# A helical minibinder on the strands of a DUF3828 domain

The starting design was a 70-residue minibinder that laid its first and third helices against the β-strands of a DUF3828 domain-containing protein from Alphaproteobacteria.

Target sequence: MIARRTMGLALALLLASPPVMAQGGTPQAFLEAIYRPYATKGFKGTDYDKTERYFAPPLREAMEKDYAEAKKRNEVPKLDGDPFIDAQDWEITNVSVSAWVTGANTAMGVATFTNFGKPVRVTLELVSTPAGWRITEIKAPSGSLRKLFKLT

Starting binder: MSELERLQKIVLAKLKILENDKELPKEEKRKLIEEIREITKEFREKFGNEHKPMLDWFDEEADIIEKELE

Backbone model:
């Protein structure tokens, strides 16, 4: 009868607290899960090509479209490197991540780290979705993902 | 909306103008940068280290834009 609490529990969650920031994960926790592994010995890299795990529309859709077109043409996609660290290869230390809410369903984050002895700073824009927090923008020294895919 | 959220929106709006308005004169850009720094200074004075990551980010973005004007 009450399998998965029907719709009543969903309504109570919406009325009782800020929808997702206090319950299933914070923007801080989302970004920490992405960045902490880079400092771990043996880490093989983030699977950023699994775009639904990390990105939200319209950025996610633009990335998927570009990747599909690059495959069709046997070309390199526009994103040619790990967007989280702004590099193709890494030797990362001193990882620090901070995030803060900017609106009811939006947040910003900043990641700083040293890669091959050089400091790097990455800014991320986030939105809360039913599946959790997702990225709408990454700004790194090489540039902005939204600009790379001609979004604005 | 809290005082923090309101002032955060004001700073973000100023940063967006600085980023997107290519015809804004440099002197007007410098005024916007000064306004951002005044807001972050006022927040730090009122609230100490509360919200430090956000305020640091605001100042760092303003520094980047200011260097680009020179």
């Amino acid at each position: 009868m009450i399998a998965r609490r029907t719709m009543g529990l969903a309504l109570a969650l919406l009325l009782a607290s800020p929808p997702v920031m206090a319950q299933g994960g914070t923007p801080q926790a989302f970004l920490e899960a992405i960045y902490r592994p880079y400092a771990t010995k043996g880490f093989k890299g983030t699977d950023y090509d699994k775009t639904e795990r990390y990105f939200a529309p319209p950025l996610r859709e633009a990335m998927e479209k570009d990747y599909a077109e690059a495959k069709k043409r046997n070309e390199v996609p526009k994103l040619d490197g790990d967007p989280f660290i702004d590099a193709q290869d890494w030797e990362i230390t001193n990882v620090s991540v901070s995030a803060w809410v900017t609106g009811a369903n939006t947040a910003m984050g900043v990641a700083t780290f040293t890669n091959f002895g050089k400091p790097v700073r990455v800014t991320l824009e986030l939105v809360s979705t039913p599946a959790g927090w997702r990225i709408t923008e990454i700004k790194a020294p090489s540039g902005s993902l939204r600009k790379l895919f001609k979004l604005t | 909306m809290s005082e923090l959220e309101r002032l955060q929106k004001i700073v973000l709006a100023k940063l967006k103008i600085l980023e997107n308005d290519k015809e804004l004169p440099k002197e007007e850009k410098r005024k916007l940068i000064e306004e951002i720094r005044e807001i972050t200074k006022e927040f730090r004075e009122k609230f100490g280290n509360e919200h430090k990551p956000m305020l640091d980010w605001f100042d760092e973005e303003a520094d980047i834009i200011e260097k680009e004007l020179e």

Structures and binding outcomes alike were computed rather than measured. From helix 3 of the binder, Pro53, Met54 and Trp57 gathered around the target's Trp100, while Glu60 and Glu61 formed salt bridges with its Arg121. From helix 1, Gln8 reached the target's Val101 and Thr102, and Glu19 paired with its Lys139. Each mutant was made from the best design so far, called the template, and compared with it. All edits were to the binder.

## Helix 3 and the flanking salt bridges

The prediction made M54L/I64E a heavy loser for binding. Met54 had rested against the target's Trp100, and Ile64 had only grazed its Arg121. The mutant could not be placed reliably on the target, so neither the branched leucine nor the added negative charge could be singled out as the cause.

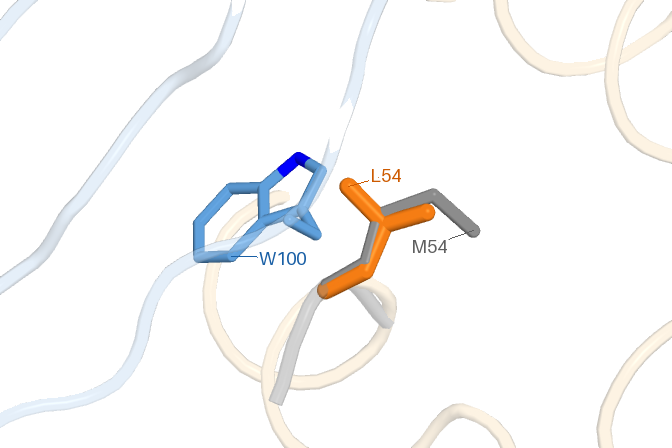
M54L beside the target's Trp100, overlaid on the template's pose, with the old side chain gray, the new one orange and target residues blue. Dashes in these pictures mark polar contacts in a single prediction; some don't hold up in repeat predictions, and the text doesn't count them.

The binder was next altered by E60D, and its predicted grip loosened. Glu60 had formed a salt bridge with the target's Arg121, whereas the mutant had no dependable pose. Aspartate keeps the charge but is one methylene shorter, which suggested that reach mattered here.

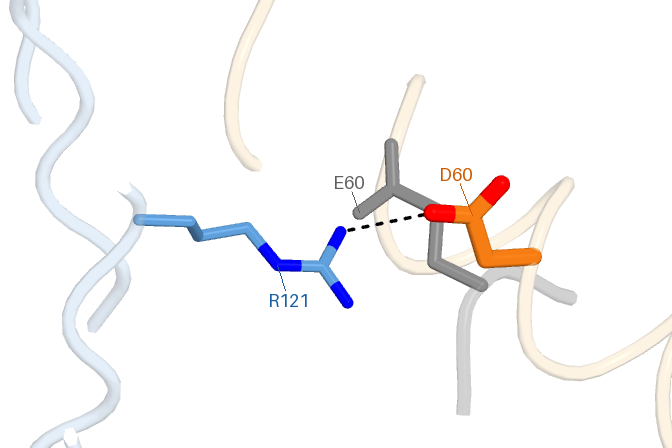
E60D with the target's Arg121.

P53I/M54Y appeared to hurt modelled binding badly. Pro53 had lain against the target's Ser98 and Trp100, with Met54 also on Trp100. Both replacements were bulkier and may have fitted poorly around that ring, but no credible complex emerged to show it.

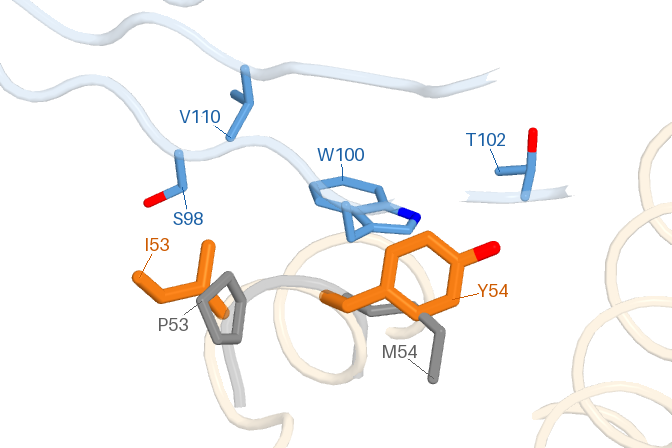
P53I/M54Y overlaid on the template's pose, with the target's Ser98, Trp100, Thr102 and Val110.

With E19A/E60N, predicted engagement of the target waned sharply. These edits removed the carboxylates that had paired with the target's Lys139 and Arg121, respectively, and the binder's position became uncertain. Weaker charge complementarity was a plausible cause, although the two losses could not be weighed separately.

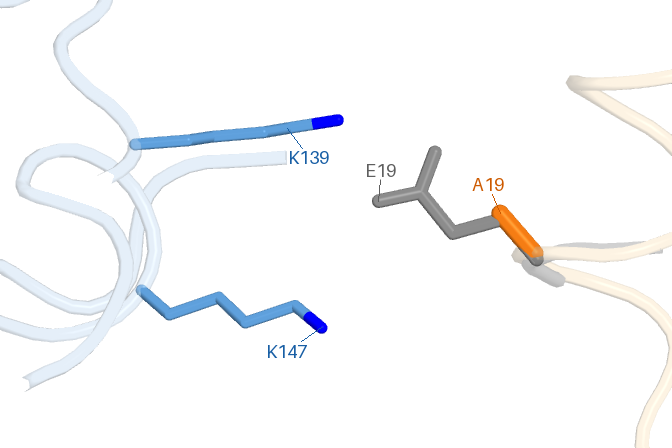
E19A overlaid on the template's pose, with the target's Lys139 and Lys147.

## The Trp100 patch and the adjoining helix 1 contacts

After W57M, the complex was expected to form far less readily. The binder's Trp57 had covered the target's Trp100, Met108, Val110 and Thr123, also hydrogen-bonding to the threonine. Methionine is hydrophobic but flexible and narrow, and it yielded no settled pose. The patch probably needed a broader, flatter partner.

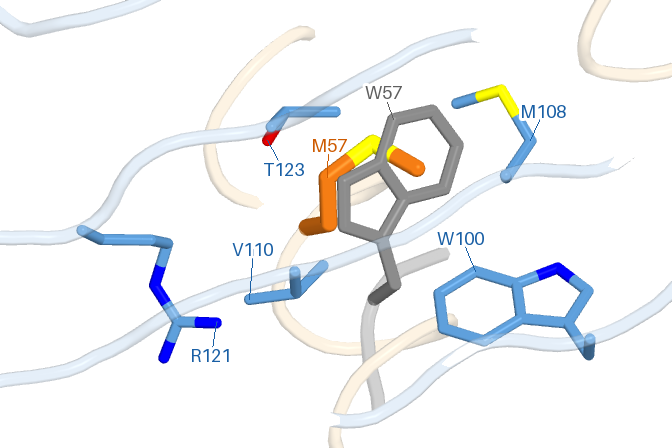
W57M among the target's Trp100, Met108, Val110, Arg121 and Thr123.

According to the prediction, Q8H/P53G bound about as well as the template. Gln8 had hydrogen-bonded to the backbone of the target's Val101 and touched Thr102. His8 instead hydrogen-bonded to Trp100 and lay against Trp100, Thr102 and Met108, while Gly53 kept only a trace of proline's contact with Ser98 and Trp100.

Elsewhere, the binder's Glu5 gained contact with the target's Thr102 and Gly103, and its Glu19 lost the bridge to Lys139. Gains and losses may have cancelled, and the edits were not kept.

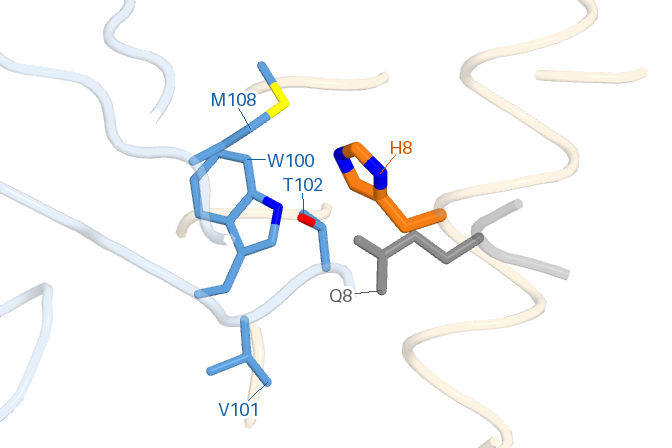
Q8H with the target's Trp100, Val101, Thr102 and Met108.

Q8F/M54Y counted as a large loss in predicted binding. Phenylalanine could not supply Gln8's hydrogen bond to the target's Val101, and tyrosine again put a large ring where Met54 had met Trp100. No trustworthy pose was found, and either edit could have been responsible.

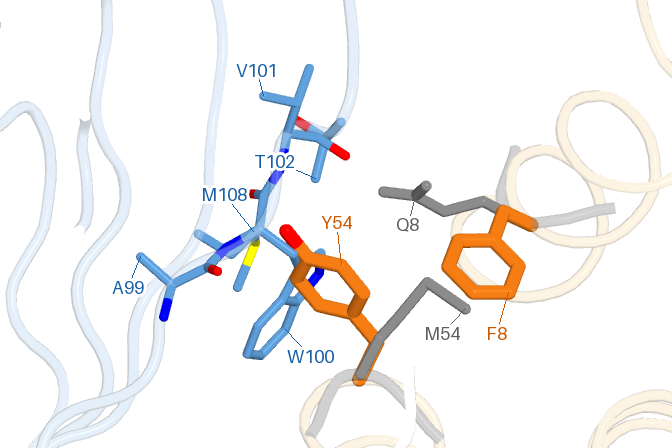
Q8F/M54Y overlaid on the template's pose, with the target's Ala99, Trp100, Val101, Thr102 and Met108.

Altering the binder by W57N weakened its computed hold. Asparagine can hydrogen-bond, as Trp57 had to the target's Thr123, but offers little surface to Trp100, Met108 and Val110. The mutant docked ambiguously, suggesting that a polar group could not stand in for the ring.

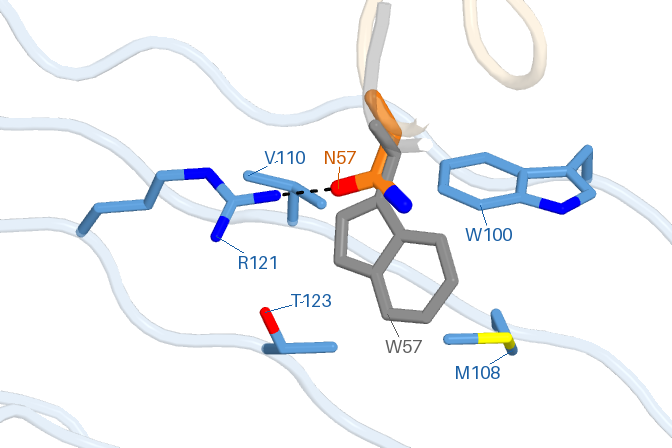
W57N among the target's Trp100, Met108, Val110, Arg121 and Thr123.

Q8I/E19N/M54K seemed very harmful to predicted binding. It removed the amide that had bonded to the target's Val101, neutralized the partner of its Lys139, and put a charge beside its Trp100. With these changes combined and no reliable structure, their shares remained unknown.

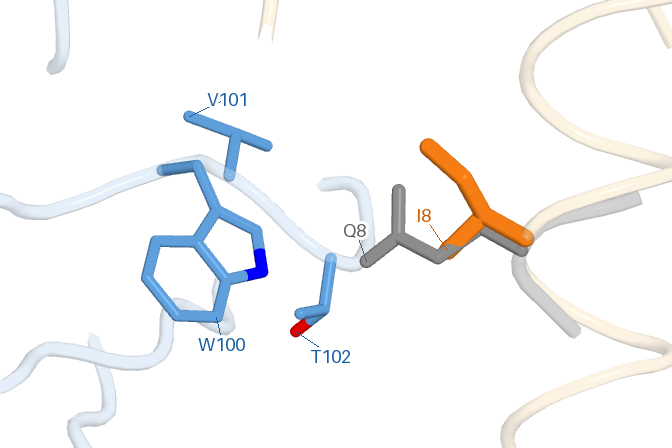
Q8I overlaid on the template's pose, with the target's Trp100, Val101 and Thr102.

Modelled engagement declined with L12N. The binder's Leu12, in helix 1, had made no persistent contact with the target, yet the mutant lacked a convincing pose. The contacts did not explain this result.

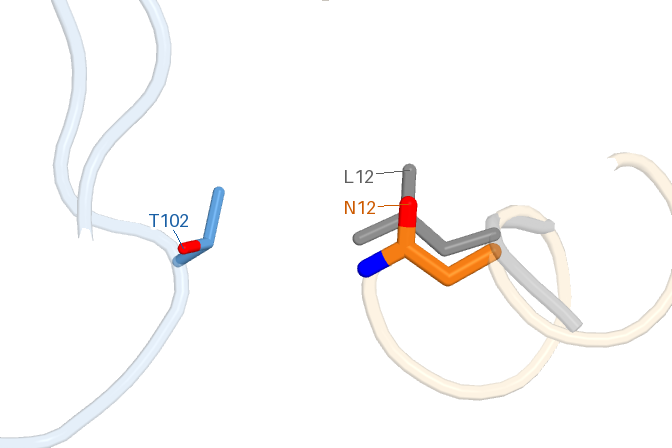
L12N overlaid on the template's pose, near the target's Thr102.

With L12T, the complex was predicted to form about as readily as before. Thr12 touched the target's Thr102, and the binder shifted. Its Gln8 left Val101 and Thr102 for Trp100, its Lys16 hydrogen-bonded to the Thr102 backbone, its Pro53 reached Ser96, and its Glu19 parted from Lys139.

Threonine retains a methyl group that asparagine lacks, perhaps enough nonpolar character for this position. The rearrangement brought no net advantage, so the template stayed.

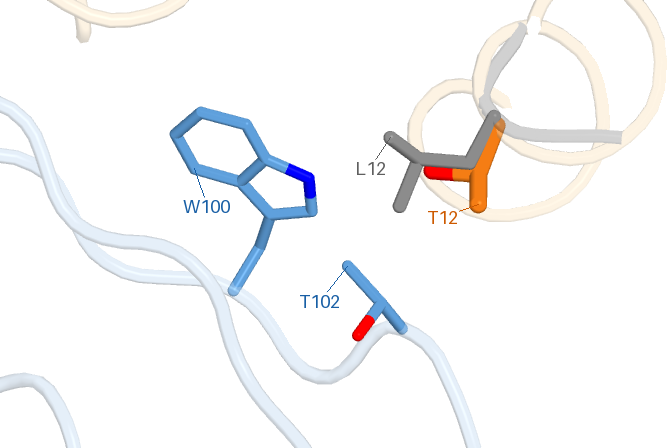
L12T with the target's Trp100 and Thr102, the old binder laid onto the new pose.

The Q8L/E60P mutant was computed to bind far worse than the template. It gave up the side chains that had bonded to the target's Val101 backbone and Arg121, and no clear binding mode remained. Proline in mid-helix also removes a backbone hydrogen bond and may have distorted helix 3.

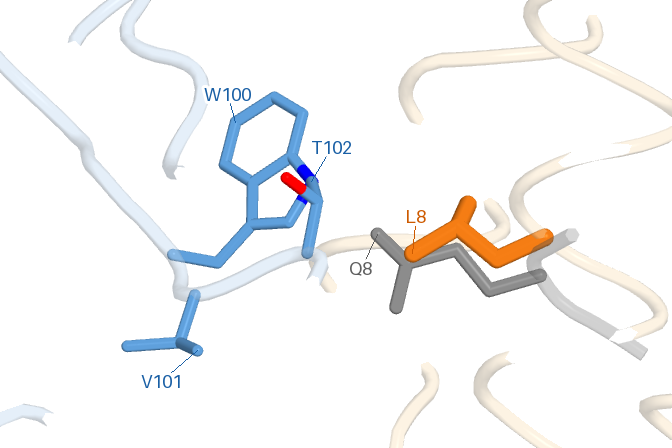
Q8L with the target's Trp100, Val101 and Thr102.

W57V came out as a loser for predicted binding. Valine is nonpolar, but it was probably too short to span the target's Trp100, Met108, Val110 and Thr123 as Trp57 had. Like methionine and asparagine, it left the pose unresolved.

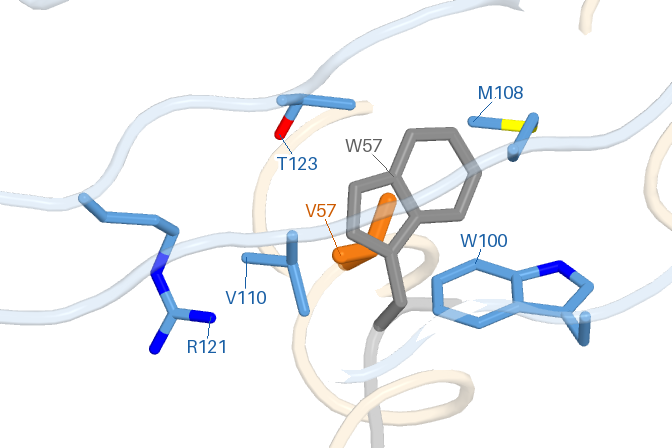
W57V among the target's Trp100, Met108, Val110, Arg121 and Thr123.

The binder was then altered by W57F, and its predicted grip tightened. Phe57 still covered the target's Trp100, Met108, Val110 and Thr123, although the hydrogen bond to Thr123 was gone. In helix 1, Glu5 gained contact with the target's Gly103, and Gln8 gained a hydrogen bond to Trp100.

Taken together, the replacements at position 57 implied that the aromatic face mattered and its hydrogen bond was dispensable. The smaller ring may have let both helices seat better. This mutant became the template.

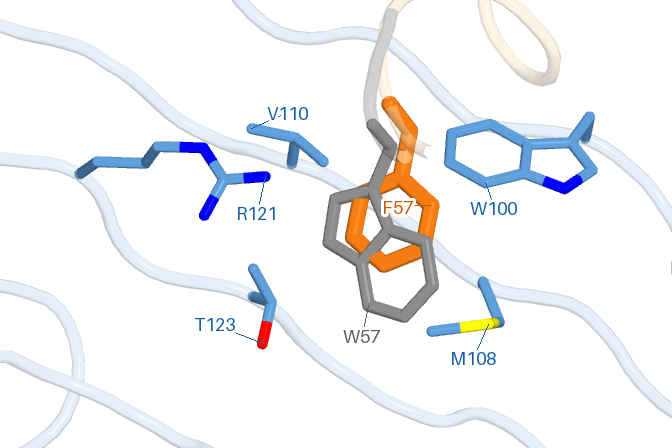
W57F among the target's Trp100, Met108, Val110, Arg121 and Thr123.

## The rim of the interface and the aromatic center

P53R/M54P appeared to help modelled binding greatly. In the template, Pro53 and Met54 had both touched the target's Trp100. Arg53 lay along Ser98 and Trp100 and hydrogen-bonded to the backbone of Ala99, while Pro54 kept the Trp100 contact. Farther away, new salt bridges joined the binder's Lys16 to the target's Glu125, and its Glu61 to Lys139.

Arginine can lay its long stem against a ring while its tip donates hydrogen bonds to a strand. Proline presents a compact nonpolar surface and is tolerated near the start of a helix. Neither edit was tested alone, and both were carried forward.

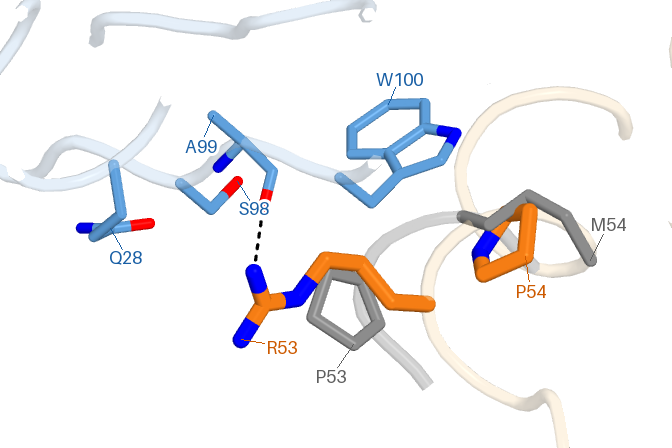
P53R/M54P with the target's Gln28, Ser98, Ala99 and Trp100.

With K16R/E19D/K22E, predicted engagement intensified. Arg16 kept lysine's salt bridge to the target's Glu125 and remained near the like-charged Arg146. Asp19 kept the bridge to Lys139 and a backbone hydrogen bond to Lys147, though it no longer packed against Lys139. Position 22, in a binder loop, made no lasting target contact before or after.

The contacts thus offered little explanation. A more negative binder may have suited the target's nearby lysines and arginine, but no single edit could be credited. All three entered the template.

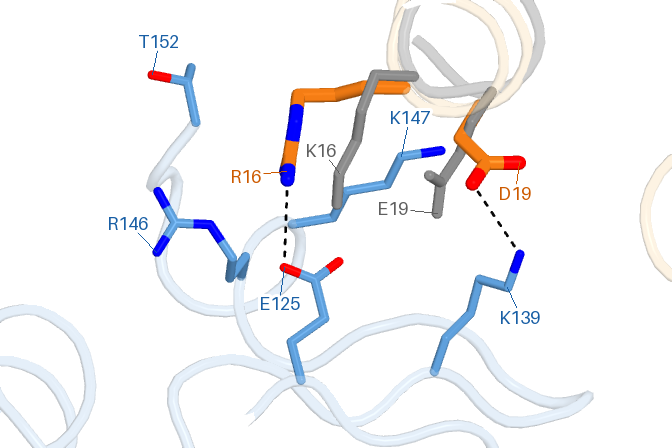
K16R/E19D with the target's Glu125, Lys139, Arg146, Lys147 and Thr152.

After E5D/E60L/E61V, the modelled complex formed far less readily, and the binder took a different pose. Asp5 lost Glu5's contact with the target's Gly103. Glu60 had bridged to Arg121, and Glu61 to both Arg121 and Lys139. Leu60 now merely brushed Thr112, and Val61 skimmed Val110, Thr112 and Arg121. The nonpolar replacements had left the target's basic side chains without these partners, a likely contributor to the decline.

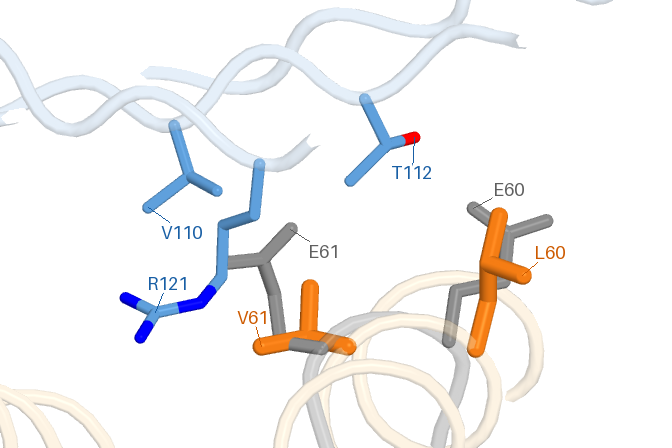
E60L/E61V with the target's Val110, Thr112 and Arg121, the old binder laid onto the new pose.

According to the prediction, R53N/P54I/I64W bound much worse than the template. Asn53 kept none of arginine's steady contacts with the target's Ser98, Ala99 and Trp100. Ile54 still touched Trp100, while Trp64, despite its size, only grazed the Arg121 on which Ile64 had come to rest. The largest visible loss was at position 53, although the edits were not separated.

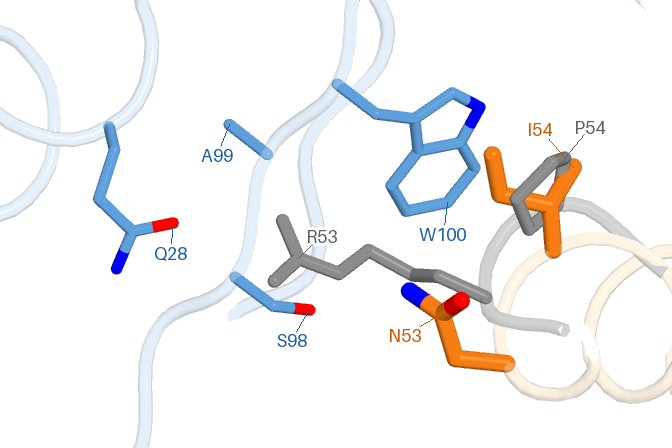
R53N/P54I with the target's Gln28, Ser98, Ala99 and Trp100.

E5R/R53M/F57M ranked as a heavy loser for predicted binding and gave no dependable pose. It reversed the charge beside the target's Gly103, removed the side chain that had bonded to Ala99, and took the ring off the Trp100 patch. Methionine at position 57 had been very unfavorable on its own, so it may have accounted for much of this result.

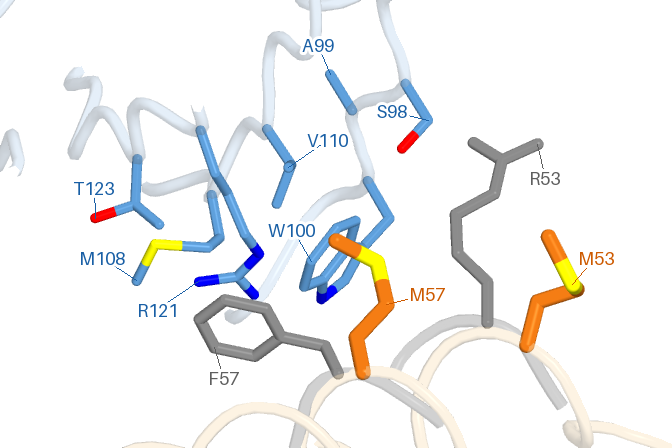
R53M/F57M overlaid on the template's pose, with the target's Ser98, Ala99, Trp100, Met108, Val110, Arg121 and Thr123.

## The assembled interface

The best design overall carried K16R/E19D/K22E/P53R/M54P/W57F. It was predicted to bind far better than the starting design, with a confidently modelled interface.

Final binder: MSELERLQKIVLAKLRILDNDEELPKEEKRKLIEEIREITKEFREKFGNEHKRPLDFFDEEADIIEKELE

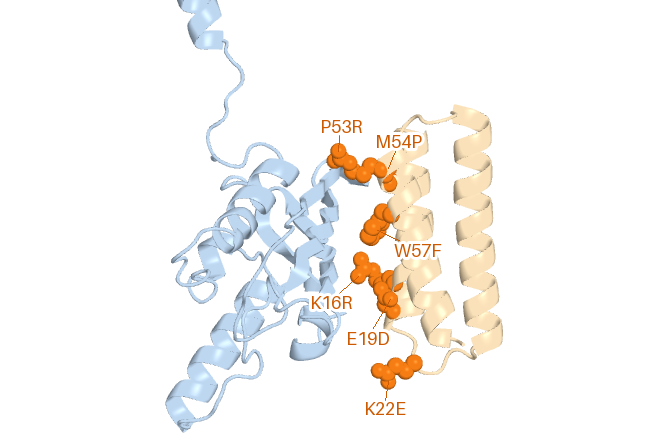
The final complex, with the target pale blue, the binder pale orange and side chains that differ from the start as orange spheres.

At the center, the predictions favored an aromatic ring at binder position 57, preferably phenylalanine, over the target's Trp100, Met108, Val110 and Thr123. Beside it they favored Arg53 and Pro54 as a pair, both against Trp100, with arginine also bonding to the Ala99 backbone.

On helix 1, they favored a hydrogen-bonding side chain at position 8, where glutamine engaged the target's Trp100 and Val101. Nonpolar replacements there fared badly, though always alongside other edits. Leu12 finally rested on the target's Thr102 and Met108, and Glu5 on its Gly103.

Around the rim, the favored designs matched the target's charges. The binder's Glu60 and Glu61 met Arg121, with Ile64 against the same side chain. Its Glu61 and Asp19 met Lys139, and its Arg16 met Glu125. The predictions argued against a nonaromatic residue at position 57, asparagine at position 12 and a shorter acid at position 60, and, less directly, against stripping away the acids that faced the target's Arg121 and Lys139.